# Tuning a helical minibinder against GrdX

The target is the GrdX protein from Falseniella ignava.

Target sequence: MKERQVAIISNNRLIQDRFENVISIDGDFRDVLLKVRDYIHLNYRPVTHPLPSSSRMFLSPIRTIILTKGMLSDSIEVIESSIQKYDTTLGERQPDWAHREDYELIDAELFQSSLAEIGYLFS

Starting binder sequence: SMTKIKKALIALFKRAAKRNPKALIARLAVLEAIGDRMAAYYQDPNDHEEIRREGDRLYDALKPIMNEEDVKVFNEAMAAALS

This is the structural model for those sequences.
Amino acid sequence: MKERQVAIISNNRLIQDRFENVISIDGDFRDVLLKVRDYIHLNYRPVTHPLPSSSRMFLSPIRTIILTKGMLSDSIEVIESSIQKYDTTLGERQPDWAHREDYELIDAELFQSSLAEIGYLFS
Amino acid sequence: SMTKIKKALIALFKRAAKRNPKALIARLAVLEAIGDRMAAYYQDPNDHEEIRREGDRLYDALKPIMNEEDVKVFNEAMAAALS
């Protein structure tokens, strides 16, 4: 596998269809977080916090996380606490797959804004 | 419907964000607020007080980057959501 300076982990079909180098996840938000943890152990760090700031968006099954090379010393603690907070916050509720397309649209806009900030353009 | 409102809000955000390209945290906050407003409706479309509260939070997040025309568009979209 080529060494990547930027890794994009996503279960969003809008992102998977547009980018050749996306690490595609077949699963939900939690599955994305688990793959992010794997990449942190491969010396990556998330560009933005793994979790949304609002608990309502924990019901979204859709997540895209951008990582760069260079793990920070607290990255493992951050991702482990994020997975625990995800589980605690979601509880026994199921992800809201019925509105998948709406969540994919918002996630794609969040991703595009993050890319523009780090100098990437969505094309 | 909600699909129409969602498209209107995203289009409004994109227009306003072009005028304010440097504020990543503010842009992320707006997009999350749009998501929150939609999720509140999906969880209980009859909880009008909660849906209104999330709409007010969305307005507050958008307000710093909206011009007068944007406010008109926002108000029209939100009025359509209540009818």

All structures and binding outcomes here come from a model and its score, not from measurement.

## Helix 1 and its neighbours

The first step, K6L in binder helix 1, is predicted to bind far more tightly and becomes the running best. Lysine forms a salt bridge with GrdX D102; leucine gives that up but stays against D102 and also reaches L105. Covering this hydrophobic target residue seems to be worth more than the charge pair.

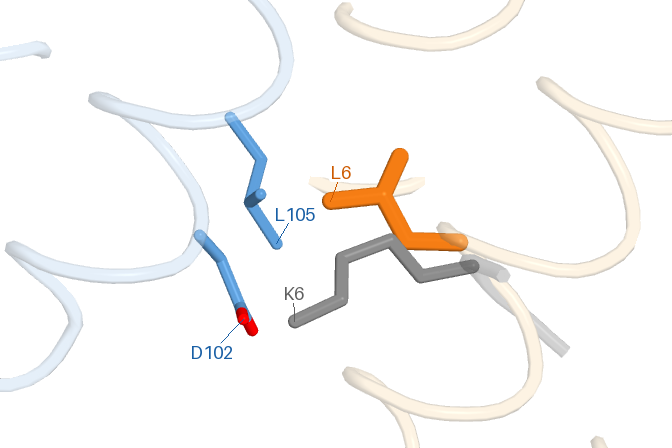
K6L beside GrdX D102 and L105, with the old side chain gray, the new one orange and target residues blue. These views use one predicted model apiece and draw its polar contacts as dashes; only those that persist from model to model count as bonds in the text.

Together, K7F, E32Q and Q43H are predicted to be tolerated without gain, so they are not kept. Phenylalanine meets GrdX L105 just as lysine does. On helix 2, glutamine loses the hydrogen bond to target S53, while histidine adds target R56 to an existing contact with L59. These changes may offset one another.

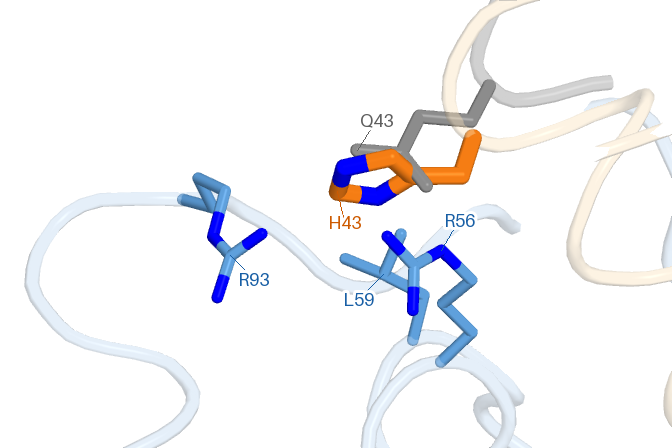
Q43H with GrdX R56, L59 and R93.

K7R leaves predicted binding about the same, and the running best stands. Either long, positive side chain rests against GrdX L105.

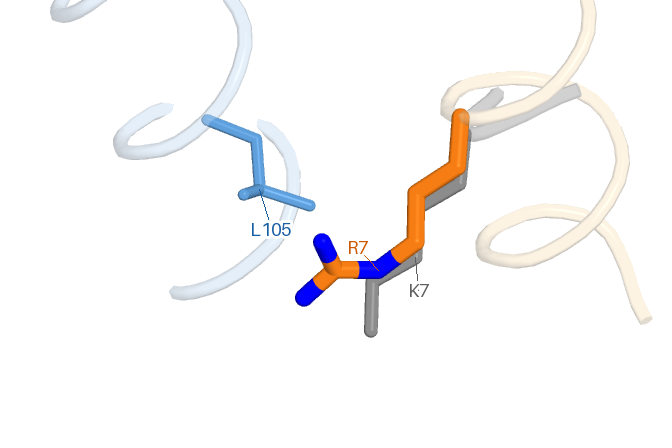
K7R next to GrdX L105.

## Along helix 2

The combination of I10D, A39D and E50D is predicted to bind more weakly and is dropped. Binder position 10 loses touch with GrdX E109, while D50, on helix 3, preserves the salt bridge to target R56. The new D39 gains a hydrogen bond to target Y103 but lies near the target's D96, where like charges may repel.

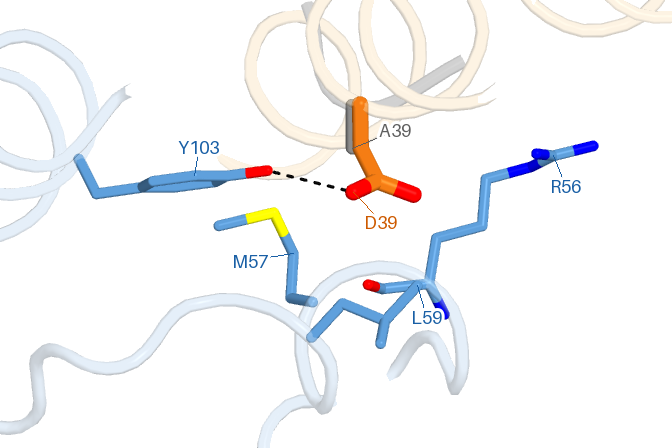
A39D among GrdX R56, M57, L59 and Y103.

T3H, L31F and Q43E are predicted to boost binding, and all three join K6L in the running best. Histidine keeps threonine's hydrogen bond to GrdX D102 and extends to E101. Phenylalanine lies against target E109 and L110, giving up leucine's contact with I106. Glutamate stays beside target L59 and adds a salt bridge to R93. Because the mutations arrive together, none can claim the gain alone.

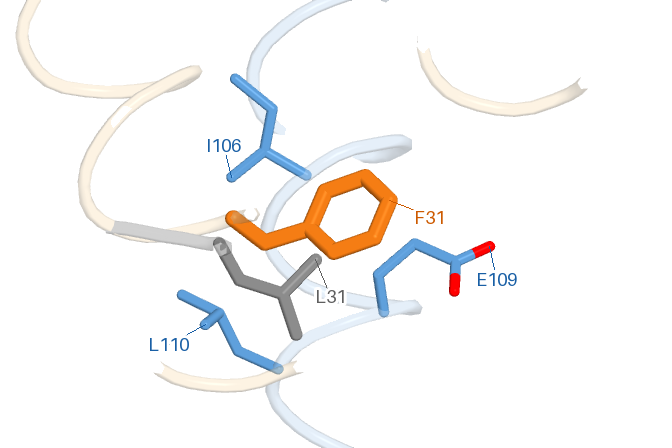
L31F with GrdX I106, E109 and L110.

Two reversions, H3T and F31L, combined with A39I, come out about level by the score and are not adopted. Threonine still hydrogen-bonds to GrdX D102, leucine still covers target E109 and L110, and isoleucine reaches beyond target R56 to M57 and Y103. The tie hints that the retained binder E43 is useful, though it does not isolate that residue.

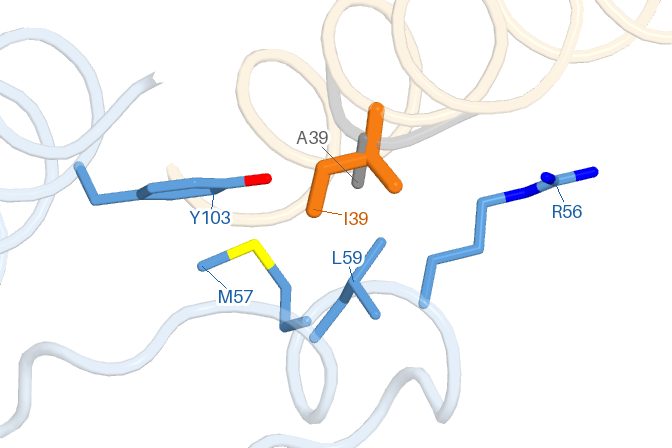
A39I with GrdX R56, M57, L59 and Y103.

I10W, F31N and Y42A are predicted to be severely damaging and are discarded. The model cannot place this variant reliably, so its contacts are unknown. In the running best, I10 only grazes GrdX, but F31 covers target E109 and L110, and Y42 leans on target H99 while hydrogen-bonding to D102. Losing both rings is a plausible cause, as is crowding by tryptophan.

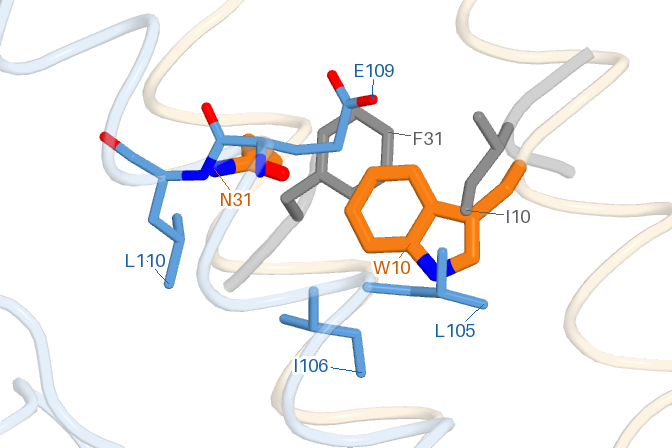
F31N and I10W, laid onto the earlier design's pose, near GrdX L105, I106, E109 and L110.

With L6I, F31Y and A40G, the design is far inferior by the score, and the running best holds. Isoleucine, which branches closer to the backbone than leucine, misses GrdX L105. Tyrosine keeps phenylalanine's contacts and adds a hydrogen bond to target E109, while glycine hardly reaches target R56. Poorer hydrophobic fit and a glycine-loosened helix could both contribute.

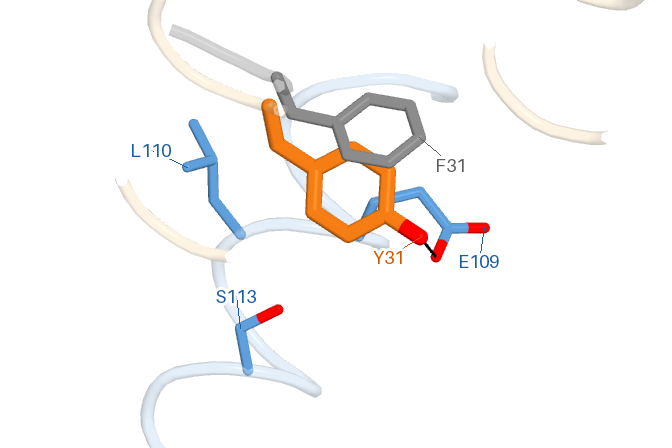
F31Y beside GrdX E109, L110 and S113.

E32I, Y42F and E54R are predicted to diminish binding sharply and are set aside. The first two keep contact but lose hydrogen bonds, to GrdX S53 and D102 respectively. On helix 3, E54R replaces a salt bridge to target R56 with a nearby positive charge, probably turning attraction into repulsion.

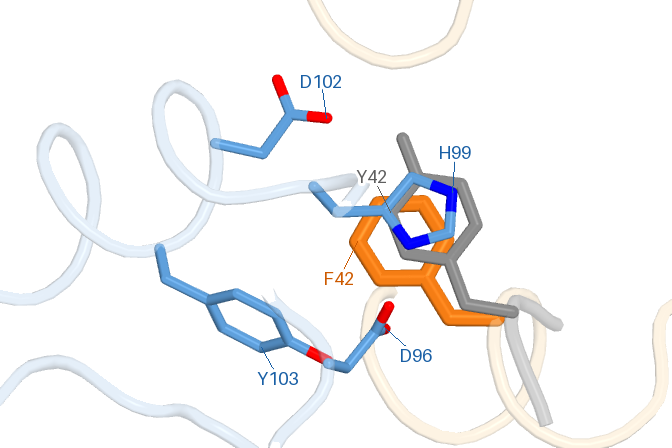
Y42F among GrdX D96, H99, D102 and Y103.

## The rim of the interface

H3D, K14N and L28W are predicted to weaken binding, so none is kept. Aspartate loses histidine's hydrogen bond to GrdX D102 and its contact with E101, and asparagine gives up a salt bridge to target E109. Tryptophan, on helix 2, spreads across target T48, L110 and S113 and adds a backbone hydrogen bond with S113. That apparently fails to repay what helix 1 loses along this acidic surface.

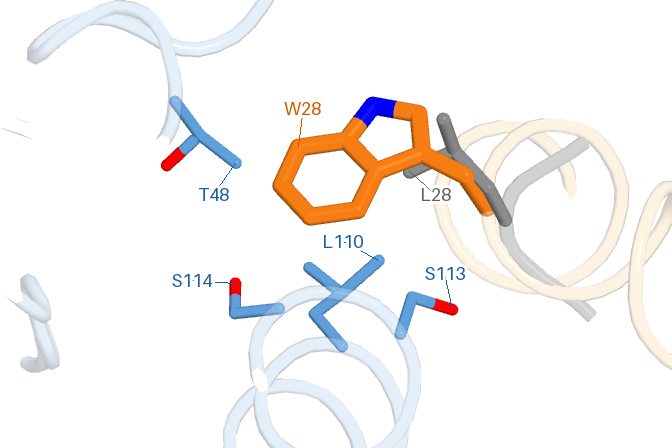
L28W with GrdX T48, L110, S113 and S114.

On its own, A39I is predicted to be tolerated but no better, so alanine stays. The larger side chain again adds GrdX M57 and Y103, while binder A40 loses its contact with target R56. There is room here, but filling it brings no computed benefit.

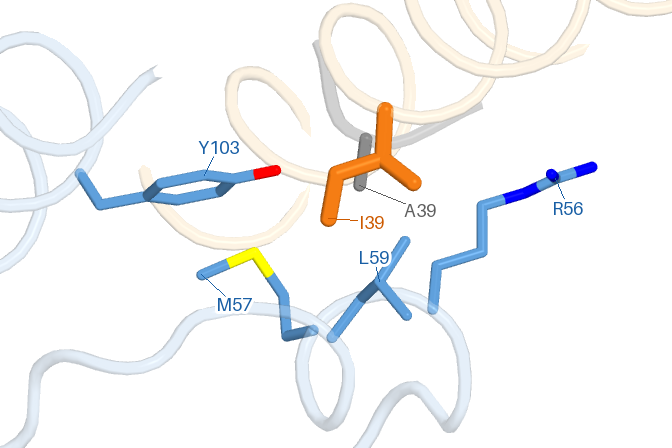
A39I near GrdX R56, M57, L59 and Y103.

A29K makes little difference by the score and is not carried forward. Neither residue at this helix 2 position makes lasting contact with GrdX, which fits the result.

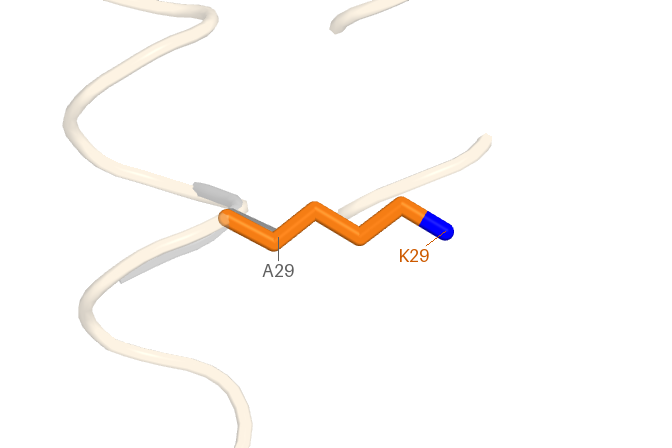
A29K, with no target residue close enough to draw.

## Facing GrdX R56 and H99

The step combining A39E, Y42L and E43W is predicted to bind far more weakly and is rejected. No trustworthy bound arrangement emerges, so only the old contacts offer clues. Leucine cannot supply tyrosine's hydrogen bond to GrdX D102, and tryptophan cannot form the salt bridge to target R93. Glutamate at binder position 39 may also be repelled by target D96.

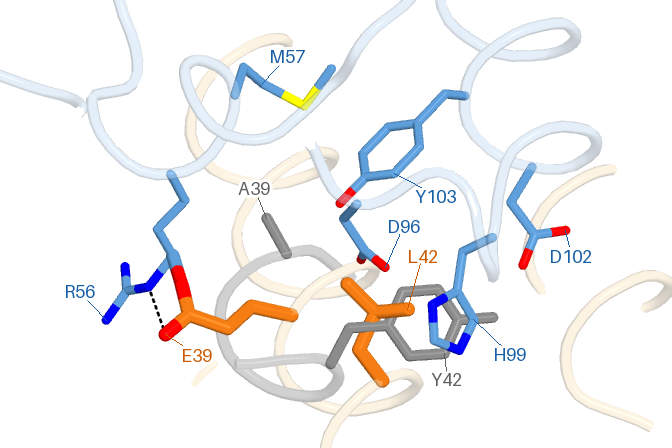
Y42L and A39E with GrdX R56, M57, D96, H99, D102 and Y103.

A large drop in predicted binding follows E32N, A40D and Y42N, which are also left behind. The binder's placement is again uncertain. The original residues hydrogen-bond to GrdX S53, nestle against its R56 and span its H99 and D102, respectively. Asparagine is probably too short to stand in for tyrosine, though the other mutations may share the blame.

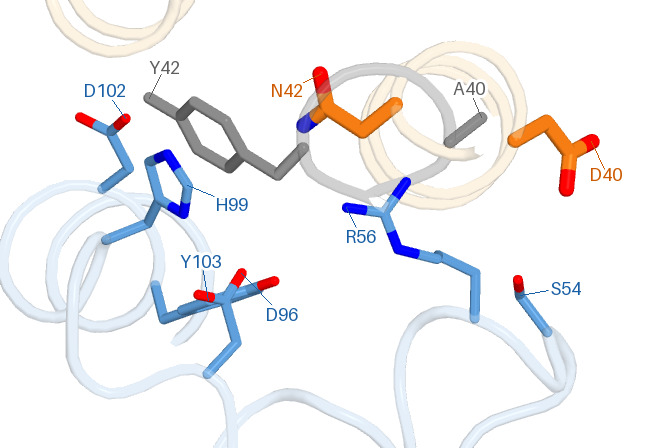
Y42N and A40D with GrdX S54, R56, D96, H99, D102 and Y103.

## Across the binder's helices

A17N, in helix 1, is inferior by the score, so alanine remains. Neither side chain steadily touches GrdX, and the contacts do not explain the loss. Asparagine's lower preference for helices is one possibility.

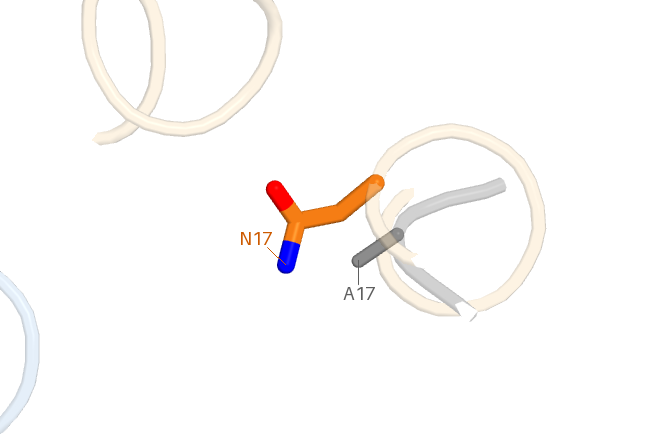
A17N, with no GrdX residue near enough to show.

R27L, D36P and E50T are predicted to be highly damaging and go no further. They remove salt bridges from binder R27 to GrdX E109 and from binder E50 to GrdX R56, along with aspartate's hydrogen bond to target S54. Proline does touch target S54 and M57, but it lacks a backbone amide hydrogen and may distort helix 2.

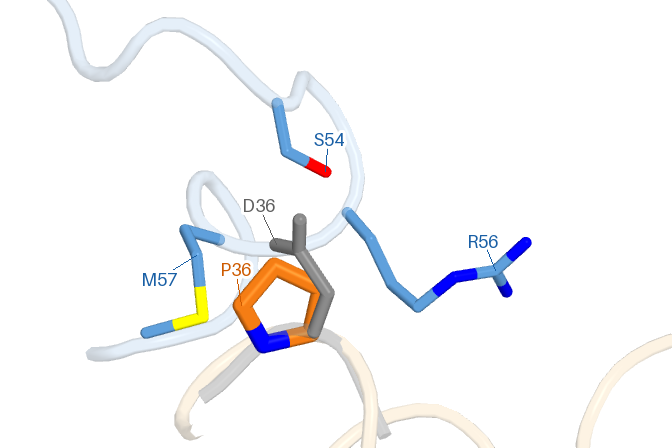
D36P beside GrdX S54, R56 and M57.

L28V is predicted to bind about as tightly as the running best, which stays unchanged. Leucine only brushes GrdX L110 and S113, and valine settles against L110, a modest change at a lightly engaged position.

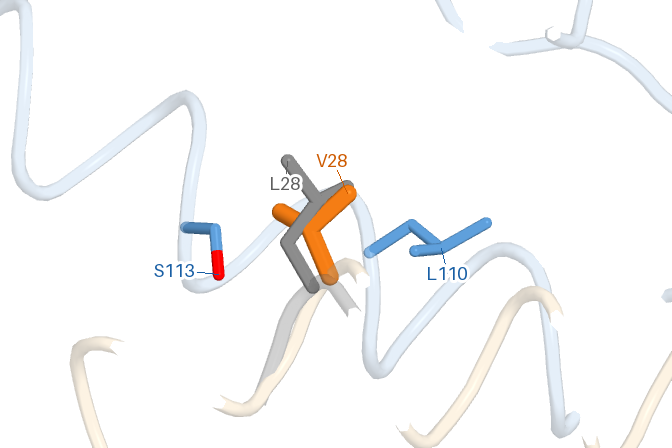
L28V near GrdX L110 and S113.

L6I, K14P and E32P are predicted to diminish binding greatly and are not kept. The model finds no convincing way to seat this variant. The prolines replace residues that pair with GrdX E109 and S53 and probably disrupt helices 1 and 2, while isoleucine may again fit less well against target L105.

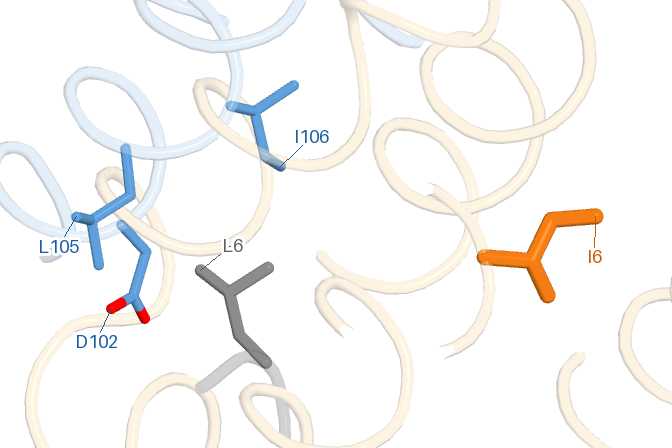
L6I, laid onto the earlier design's pose, with GrdX D102, L105 and I106.

## The whole interface

The best design overall carries T3H, K6L, L31F and Q43E. It is predicted to bind far more tightly than the starting binder, and its interface is modelled with confidence.

Final binder sequence: SMHKILKALIALFKRAAKRNPKALIARLAVFEAIGDRMAAYYEDPNDHEEIRREGDRLYDALKPIMNEEDVKVFNEAMAAALS

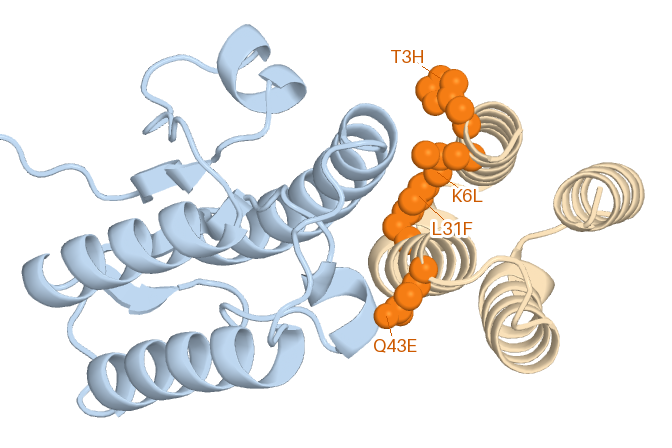
The final complex, with GrdX pale blue, the binder pale orange and side chains that differ from the start as orange spheres.

The predictions favor hydrophobic cover along the GrdX helix that runs through D102, L105, I106 and L110. Leucine at binder position 6 is the clearest preference, being the only gain traced to a single mutation. Binder I34 and M38, never varied, meet the same helix, and either phenylalanine or leucine appears to serve at position 31.

Around that patch, they favor complementary polar groups: binder K14 and R27 opposite target E109, binder E43 opposite target R93, and binder E50 and E54 around target R56. Binder Y42 looks worth keeping for both its ring and its hydroxyl, since every variant replacing it fares far worse, though always alongside other mutations. Binder positions 7 and 29 accept the substitutions tried, position 28 accepts valine, and position 39 takes alanine or isoleucine.

The predictions disfavor asparagine at binder position 17. On the less direct evidence of combined mutations, they also argue against acids at position 39, a positive charge at position 54, and proline or glycine within the contacting helices.